# A minibinder against the loops and tail of a chitin-binding protein

The surface this binder covered was made mostly of loops, together with a stretch rich in proline and alanine that led to a pair of tryptophans near the C terminus. It belonged to a chitin-binding type-4 domain-containing protein from Coemansia. Every structure here was predicted, and every outcome came from comparing computed interfaces, with nothing measured.

Target sequence: MQFSFVSIAALVGSAAAHMAINYPCPRYSPNCATKPPLPDYVGSYDVNIKNPISSLKSGETMPLCKYNQAWPQPVASWTAGQPVTVTFQPDGAAHSGGHCQFSMSYDGGKTFAVIHEELEHCFFNGPASGNQAQVLQYTFNLPQTLPASKSAIFSWSWVNASGNREFYMNCADVAISGSSSSYTGKKMTIANYPGYPTIPEFGGNSKTGLEYYTNQPSVTVTGNGGSAPAPPAAPKQGEWWQ

Starting binder, 76 residues: QINYFAYFQYAQSLYLKFRNNDSEAGKKFKKAFKKLLKAYRKLMENPGDPALKEEYEEKYRKLEEAYLALAEALAQ

The binder's first helix supplied most of the interface, reaching the target's loops around Tyr41 and Asn68 and its tail around Pro232. The second helix also met the Tyr41 loop, while the third lay against target Trp240 and Trp241. In each round, mutations were made in the current lead, the best design so far, and the result was ranked against it.

## The first helix, between the tail and the loops

Round 1 changed binder Lys17 to Phe. The lysine, in the first helix, had made no consistent contact with the target. The variant ranked higher and became the current lead. Phe17 rested against target Ala230 and Pro231, and binder Tyr7 gained a hydrogen bond to the backbone of target Trp240, although binder Ser13 and Tyr15 lost some packing. Aromatic rings stack well against proline, so phenylalanine probably suited this nonpolar stretch better than a flexible, charged side chain.

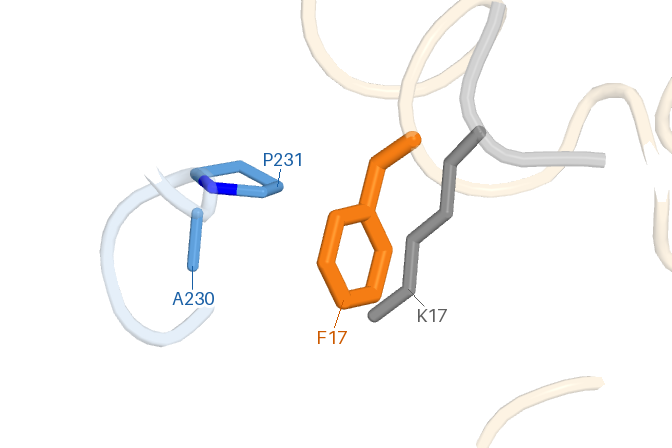
Binder Lys17 (gray) to Phe (orange), with target Ala230 and Pro231 in blue. Each close-up shows one of several predicted models, with close polar atoms joined by dashes; a bond that most other predictions lack is treated as absent in the text.

Round 2 combined Phe5 to Glu with Leu16 to Val, both in the first helix. Phe5 had nestled among target Met62, Pro63, Lys66 and Tyr67, and Leu16 had leaned on target Tyr41 and Gln69. This design ranked far lower. It could not be placed reliably on the target, so its contacts were unknown. A carboxylate in a largely nonpolar site was a plausible cause, but the round did not separate the two mutations.

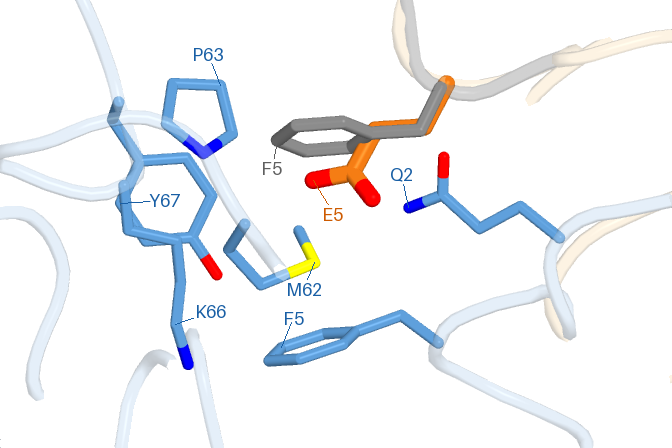
Binder Phe5 to Glu, laid onto the earlier design's pose, with target residues including Met62, Pro63, Lys66 and Tyr67.

In round 3, the mutations were Gln9 to Asn, Ser13 to Asp and, in the second helix, Lys34 to Arg. Gln9 had hydrogen-bonded to the backbone of target Lys66 and Asn68, Ser13 had grazed target Gln69, and Lys34 had formed a salt bridge with target Asp40. The combination ranked far lower, with no dependable binding arrangement. The shorter asparagine may have failed to span the same backbone groups, though any of the three changes could have contributed.

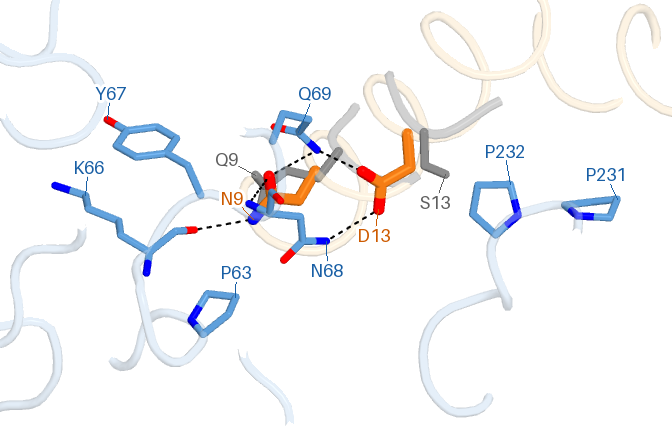
Binder Gln9 to Asn and Ser13 to Asp, with target residues including Lys66, Asn68, Gln69 and Pro232.

Round 4 made Ser13 to Asp alone, replacing the small side chain at the edge of target Gln69. It ranked far below the current lead, and the binder's position was uncertain. In this background, aspartate was enough to disrupt the predicted complex, perhaps because its charge was partly buried without well-placed hydrogen-bond partners.

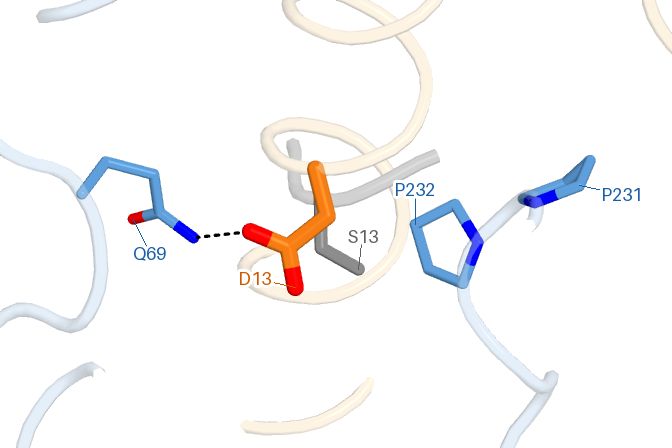
Binder Ser13 to Asp, with target Gln69, Pro231 and Pro232.

Round 5 replaced three tyrosines of the first helix: Tyr7 to Ser, Tyr10 to Leu and Tyr15 to His. Tyr7 had touched target Glu239 and Trp240 and hydrogen-bonded to the latter's backbone. Tyr10 had covered target Pro232, Ala234 and Pro235, and Tyr15 had met target Tyr41. The result ranked far lower and yielded no trustworthy complex. Losing so much aromatic surface probably hurt packing, but no single mutation could be blamed.

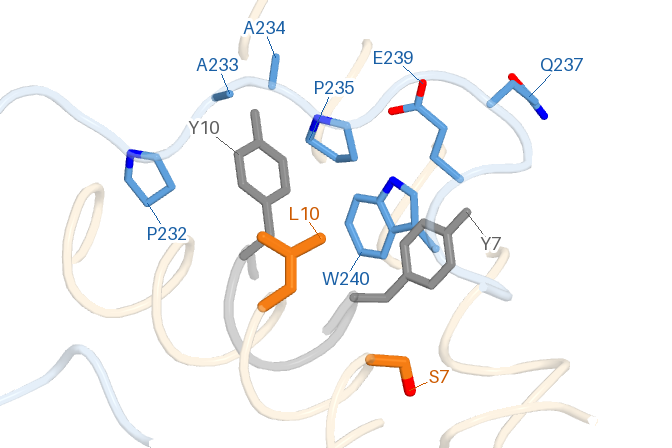
Binder Tyr7 to Ser and Tyr10 to Leu, with target residues including Pro232, Pro235 and Trp240.

Round 6 changed Gln12 to Met. This first-helix glutamine had hydrogen-bonded to the backbone of target Tyr41 while lying against target Gln69. The mutant ranked far lower, and the prediction did not settle on a placement. Methionine is similar in length but lacks the amide, which suggested that the hydrogen bond mattered more than filling the space.

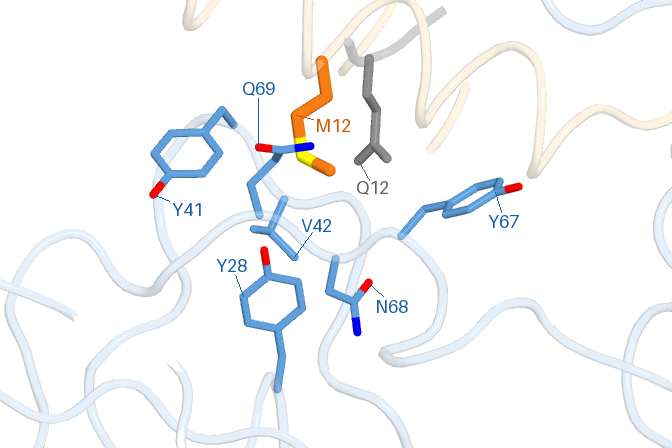
Binder Gln12 to Met, with target residues including Tyr28, Tyr41, Val42 and Gln69.

## The first helix and its flanking helices

Round 7 paired Ser13 to Asp with Tyr60 to Phe. The serine had only brushed target Gln69, while Tyr60, in the third helix, had pressed against target Trp240. The pair ranked lower than the current lead. Asp13 hydrogen-bonded to target Gln69 and touched target Pro232, but Phe60 scarcely reached the tryptophan. Aspartate could evidently find a partner here, although the contacts did not explain why the setback was milder than with Asp13 alone.

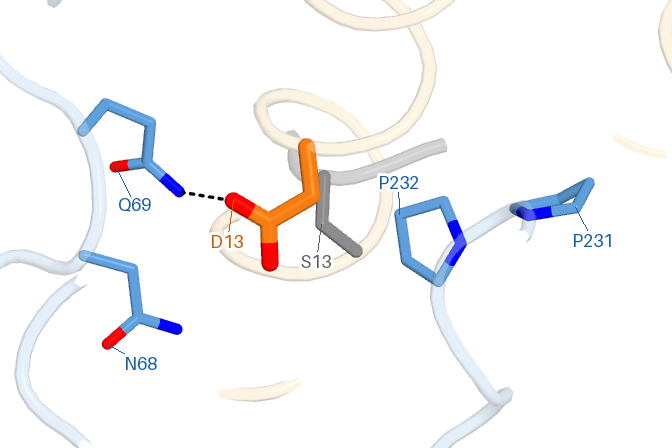
Binder Ser13 to Asp, with target Asn68, Gln69, Pro231 and Pro232.

Round 8 brought together Phe5 to Glu and Leu63 to Phe. Phe5 had occupied the target patch around Met62 and Tyr67, whereas Leu63, in the binder's third helix, had no lasting target contact. The variant ranked far lower and lacked a reliable pose. Since it shared Glu5 with round 2, suspicion fell on that mutation, though it was not isolated in either round.

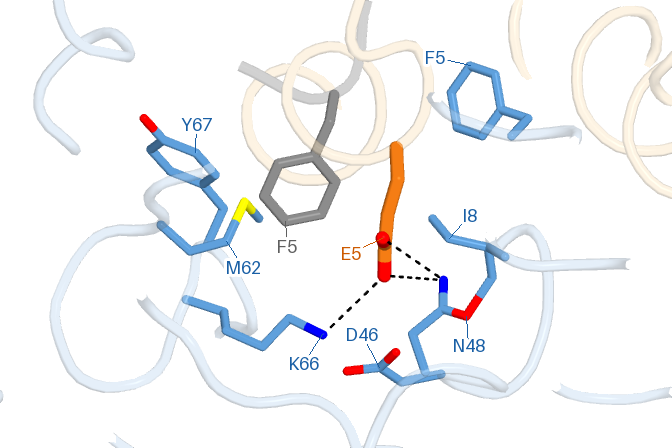
Binder Phe5 to Glu, with target residues including Met62, Lys66 and Tyr67.

Round 9 introduced Tyr15 to Phe, Leu16 to Val and Lys34 to Arg. Tyr15 had rested on target Tyr41, Leu16 on target Tyr41 and Gln69, and Lys34 had paired with target Asp40. The design ranked higher, and all three mutations were carried forward. Phe15 lay against target Asp40 and Tyr41, Val16 kept leucine's partners, and Arg34 made no persistent contact. At target Trp240, binder Asn3 gained a contact, while binder Tyr7 lost its hydrogen bond and binder Tyr60 its packing. A better nonpolar fit around target Tyr41 may have outweighed these losses and the missing salt bridge, but the credit could not be divided. That Val16 was tolerated here also pointed toward Glu5 as the trouble in round 2.

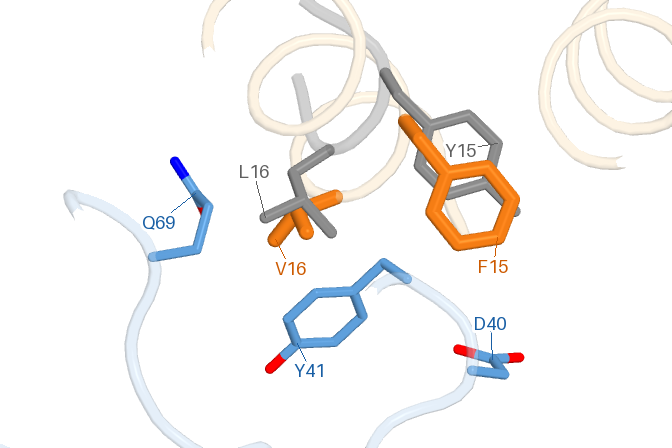
Binder Tyr15 to Phe and Leu16 to Val, with target Asp40, Tyr41 and Gln69.

Round 10 combined Ala6 to Leu with Ser13 to Asp. Ala6, early in the first helix, had skimmed target Pro235 and Trp240, and Ser13 had by now come to rest on target Pro232. Ranking higher, this variant became the current lead. Leu6 reached target Pro63, Asp13 hydrogen-bonded to target Asn68 and Gln69 while staying against Pro232, and binder Phe5 picked up contact with target Lys66. Aspartate had thus appeared in both lower- and higher-ranking designs. Leu6, the round 9 mutations or both may have seated the helix so that the carboxylate was better satisfied. It was also possible that leucine supplied the whole gain.

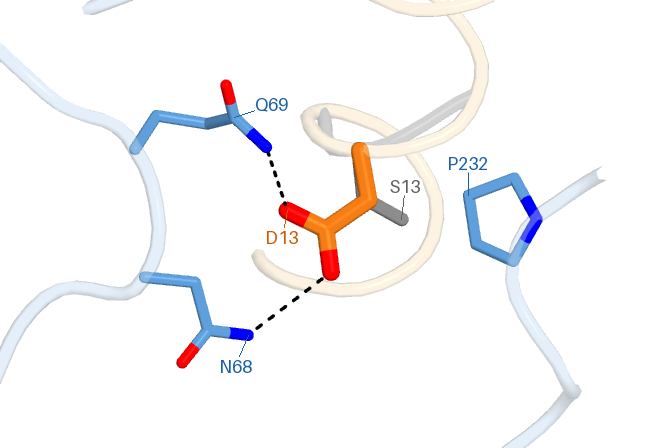
Binder Ser13 to Asp, with target Asn68, Gln69 and Pro232.

## The tryptophan pair and the Met62 patch

Round 11 changed binder Tyr7 to Met, where the ring had lain against target Trp240. The ranking was essentially unchanged, and the current lead kept its tyrosine. Methionine met the same tryptophan, suggesting that a sizeable nonpolar side chain could serve here without a ring or hydroxyl.

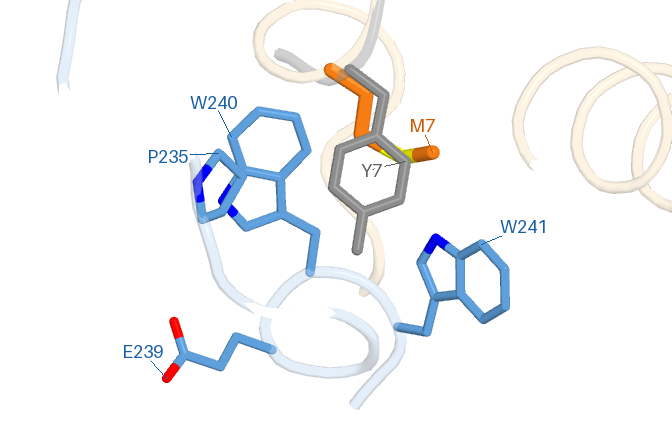
Binder Tyr7 to Met, with target Pro235, Glu239, Trp240 and Trp241.

Round 12 joined Phe5 to Glu with Tyr7 to Met. Phe5 had contacted target Met62, Pro63, Lys66 and Tyr67, and Tyr7 had contacted target Trp240. Together the mutations ranked far lower. Met7 stayed on the tryptophan, but Glu5 made only glancing contact with Met62 and Tyr67. New hydrogen bonds, from binder Asn3 and Arg41 to the backbone of target Trp240 and Val42 respectively, did not compensate. Because Met7 alone had been neutral, glutamate was the likely cause, presumably through lost hydrophobic packing.

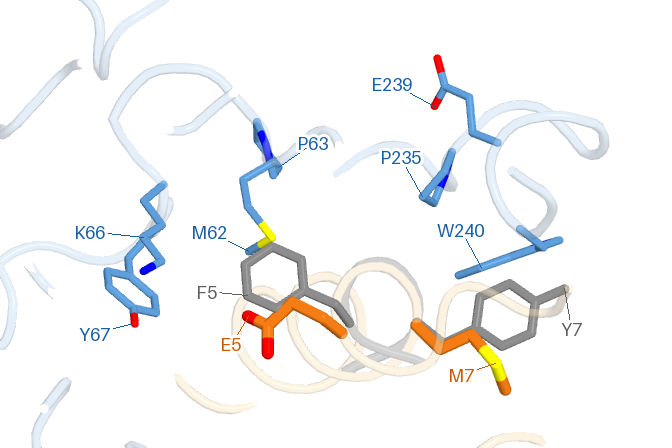
Binder Phe5 to Glu and Tyr7 to Met, with target residues including Met62, Pro63, Tyr67 and Trp240.

## The backbone around target Tyr41

In round 13, Tyr7 to Met accompanied Gln12 to Met. Tyr7 had touched target Trp240, while Gln12 had hydrogen-bonded to the backbone of target Tyr41 and packed against that residue and target Gln69. The variant ranked far lower. Met12 preserved the packing without the hydrogen bond, and Met7 moved to target Trp241. Although some contacts formed elsewhere, binder Gln9 lost its bonds to the target backbone and binder Phe5 left target Pro63. As in round 6, the amide of Gln12 seemed important, perhaps for holding the whole helix in register.

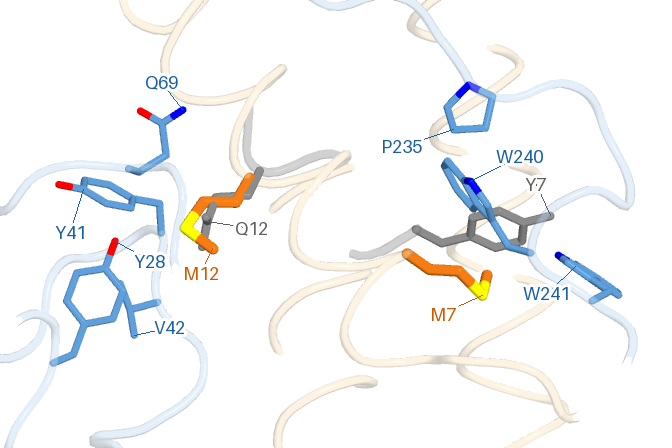
Binder Tyr7 to Met and Gln12 to Met, with target residues including Tyr41, Gln69, Trp240 and Trp241.

Round 14 made Ile2 to Tyr, Gln12 to Thr and Arg19 to Asn. From loops at either end of the first helix, Ile2 had touched target Trp241 and Arg19 had formed a salt bridge with target Asp40. Gln12 had bonded to the backbone of target Tyr41. This design ranked far lower, with no convincing placement. Threonine was probably too short to replace glutamine, and asparagine could not form a salt bridge, but the individual effects were unresolved.

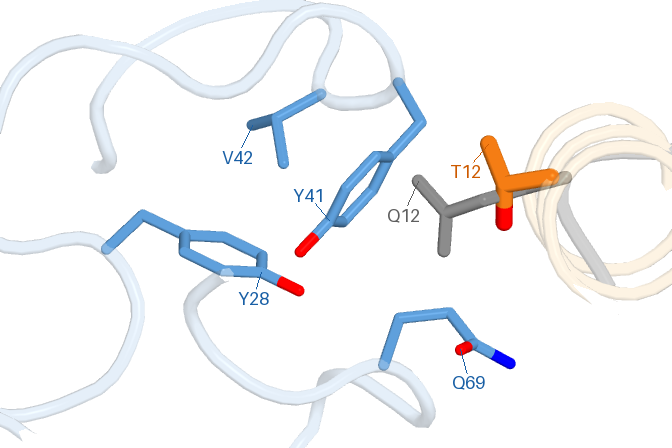
Binder Gln12 to Thr, with target Tyr28, Tyr41, Val42 and Gln69.

Round 15 changed Phe8 to Tyr in the first helix and Glu64 to Val in the third. Phe8 had lightly touched target Tyr41, and Glu64 had no regular target partner. The pair ranked lower. Yet Tyr8 hydrogen-bonded to the backbone of target Tyr41, Val64 met target Trp240, and further packing appeared elsewhere. The contacts did not explain the drop, a reminder that adding interactions need not improve a design.

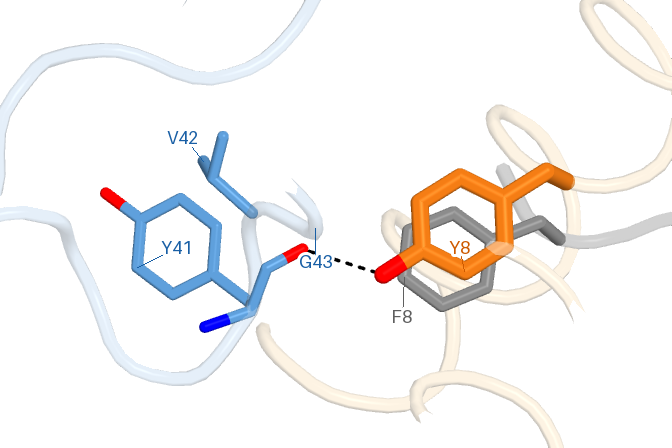
Binder Phe8 to Tyr, with target Tyr41, Val42 and Gly43.

Round 16 replaced three binder glutamines: Gln1 to Gly, Gln9 to Asn and Gln12 to Met. Gln1 had grazed target Trp241 and Gln242. Gln9 had hydrogen-bonded to the target backbone at Lys66 and Asn68, and Gln12 had done so at Tyr41. The variant ranked far below the current lead. Gly1 had no stable contact, Asn9 kept only the bond to target Lys66, and Met12 packed among target Tyr41, Val42 and Gln69 without a hydrogen bond. Binder Phe5 again left target Pro63. The lost backbone bonds were a likely cause, and Met12 had already proved costly alone in an earlier lead.

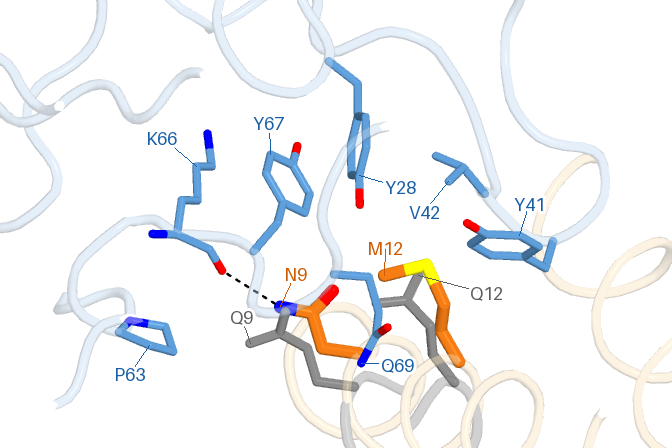
Binder Gln9 to Asn and Gln12 to Met, with target residues including Tyr41, Val42, Lys66 and Gln69.

## The interface as a whole

The best design came from round 10 and ranked far higher than the start. It carried Ala6 to Leu, Ser13 to Asp, Tyr15 to Phe, Leu16 to Val, Lys17 to Phe and Lys34 to Arg.

Final binder: QINYFLYFQYAQDLFVFFRNNDSEAGKKFKKAFRKLLKAYRKLMENPGDPALKEEYEEKYRKLEEAYLALAEALAQ

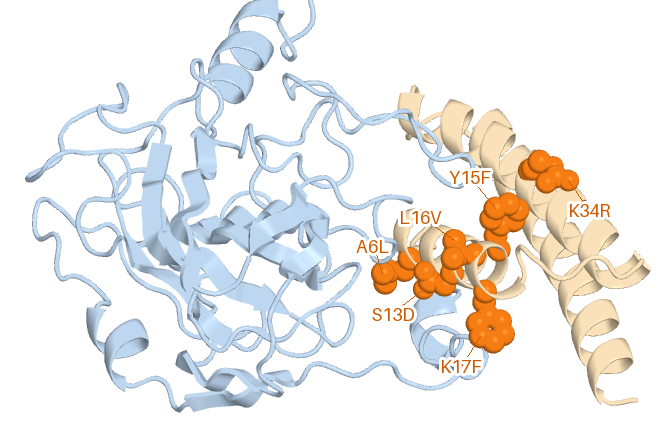
The final complex, with the target in pale blue, the binder in pale orange and side chains that differ from the start as orange spheres.

The predictions favored a first helix with polar side chains at its center and nonpolar ones around them. Binder Gln9 and Gln12 offered amides long enough to reach the backbone of the target's loops. Binder Phe5 and Leu6 covered the patch around target Pro63, while binder Phe15 and Val16 met target Tyr41, next to the salt bridge between binder Arg19 and target Asp40. Along the target's proline-rich tail lay the rings of binder Tyr10 and Phe17, the latter being the only mutation that raised the ranking on its own. Beside target Trp240, either tyrosine or methionine served at binder position 7.

The predictions disfavored a negative charge at binder position 5 and loss of the glutamine at 12. Combinations that shortened Gln9 or stripped several tyrosines from the first helix also fared poorly. Aspartate at 13 was favored only in the company of Leu6 and the round 9 mutations, where it was modelled hydrogen-bonding to both Asn68 and Gln69 of the target.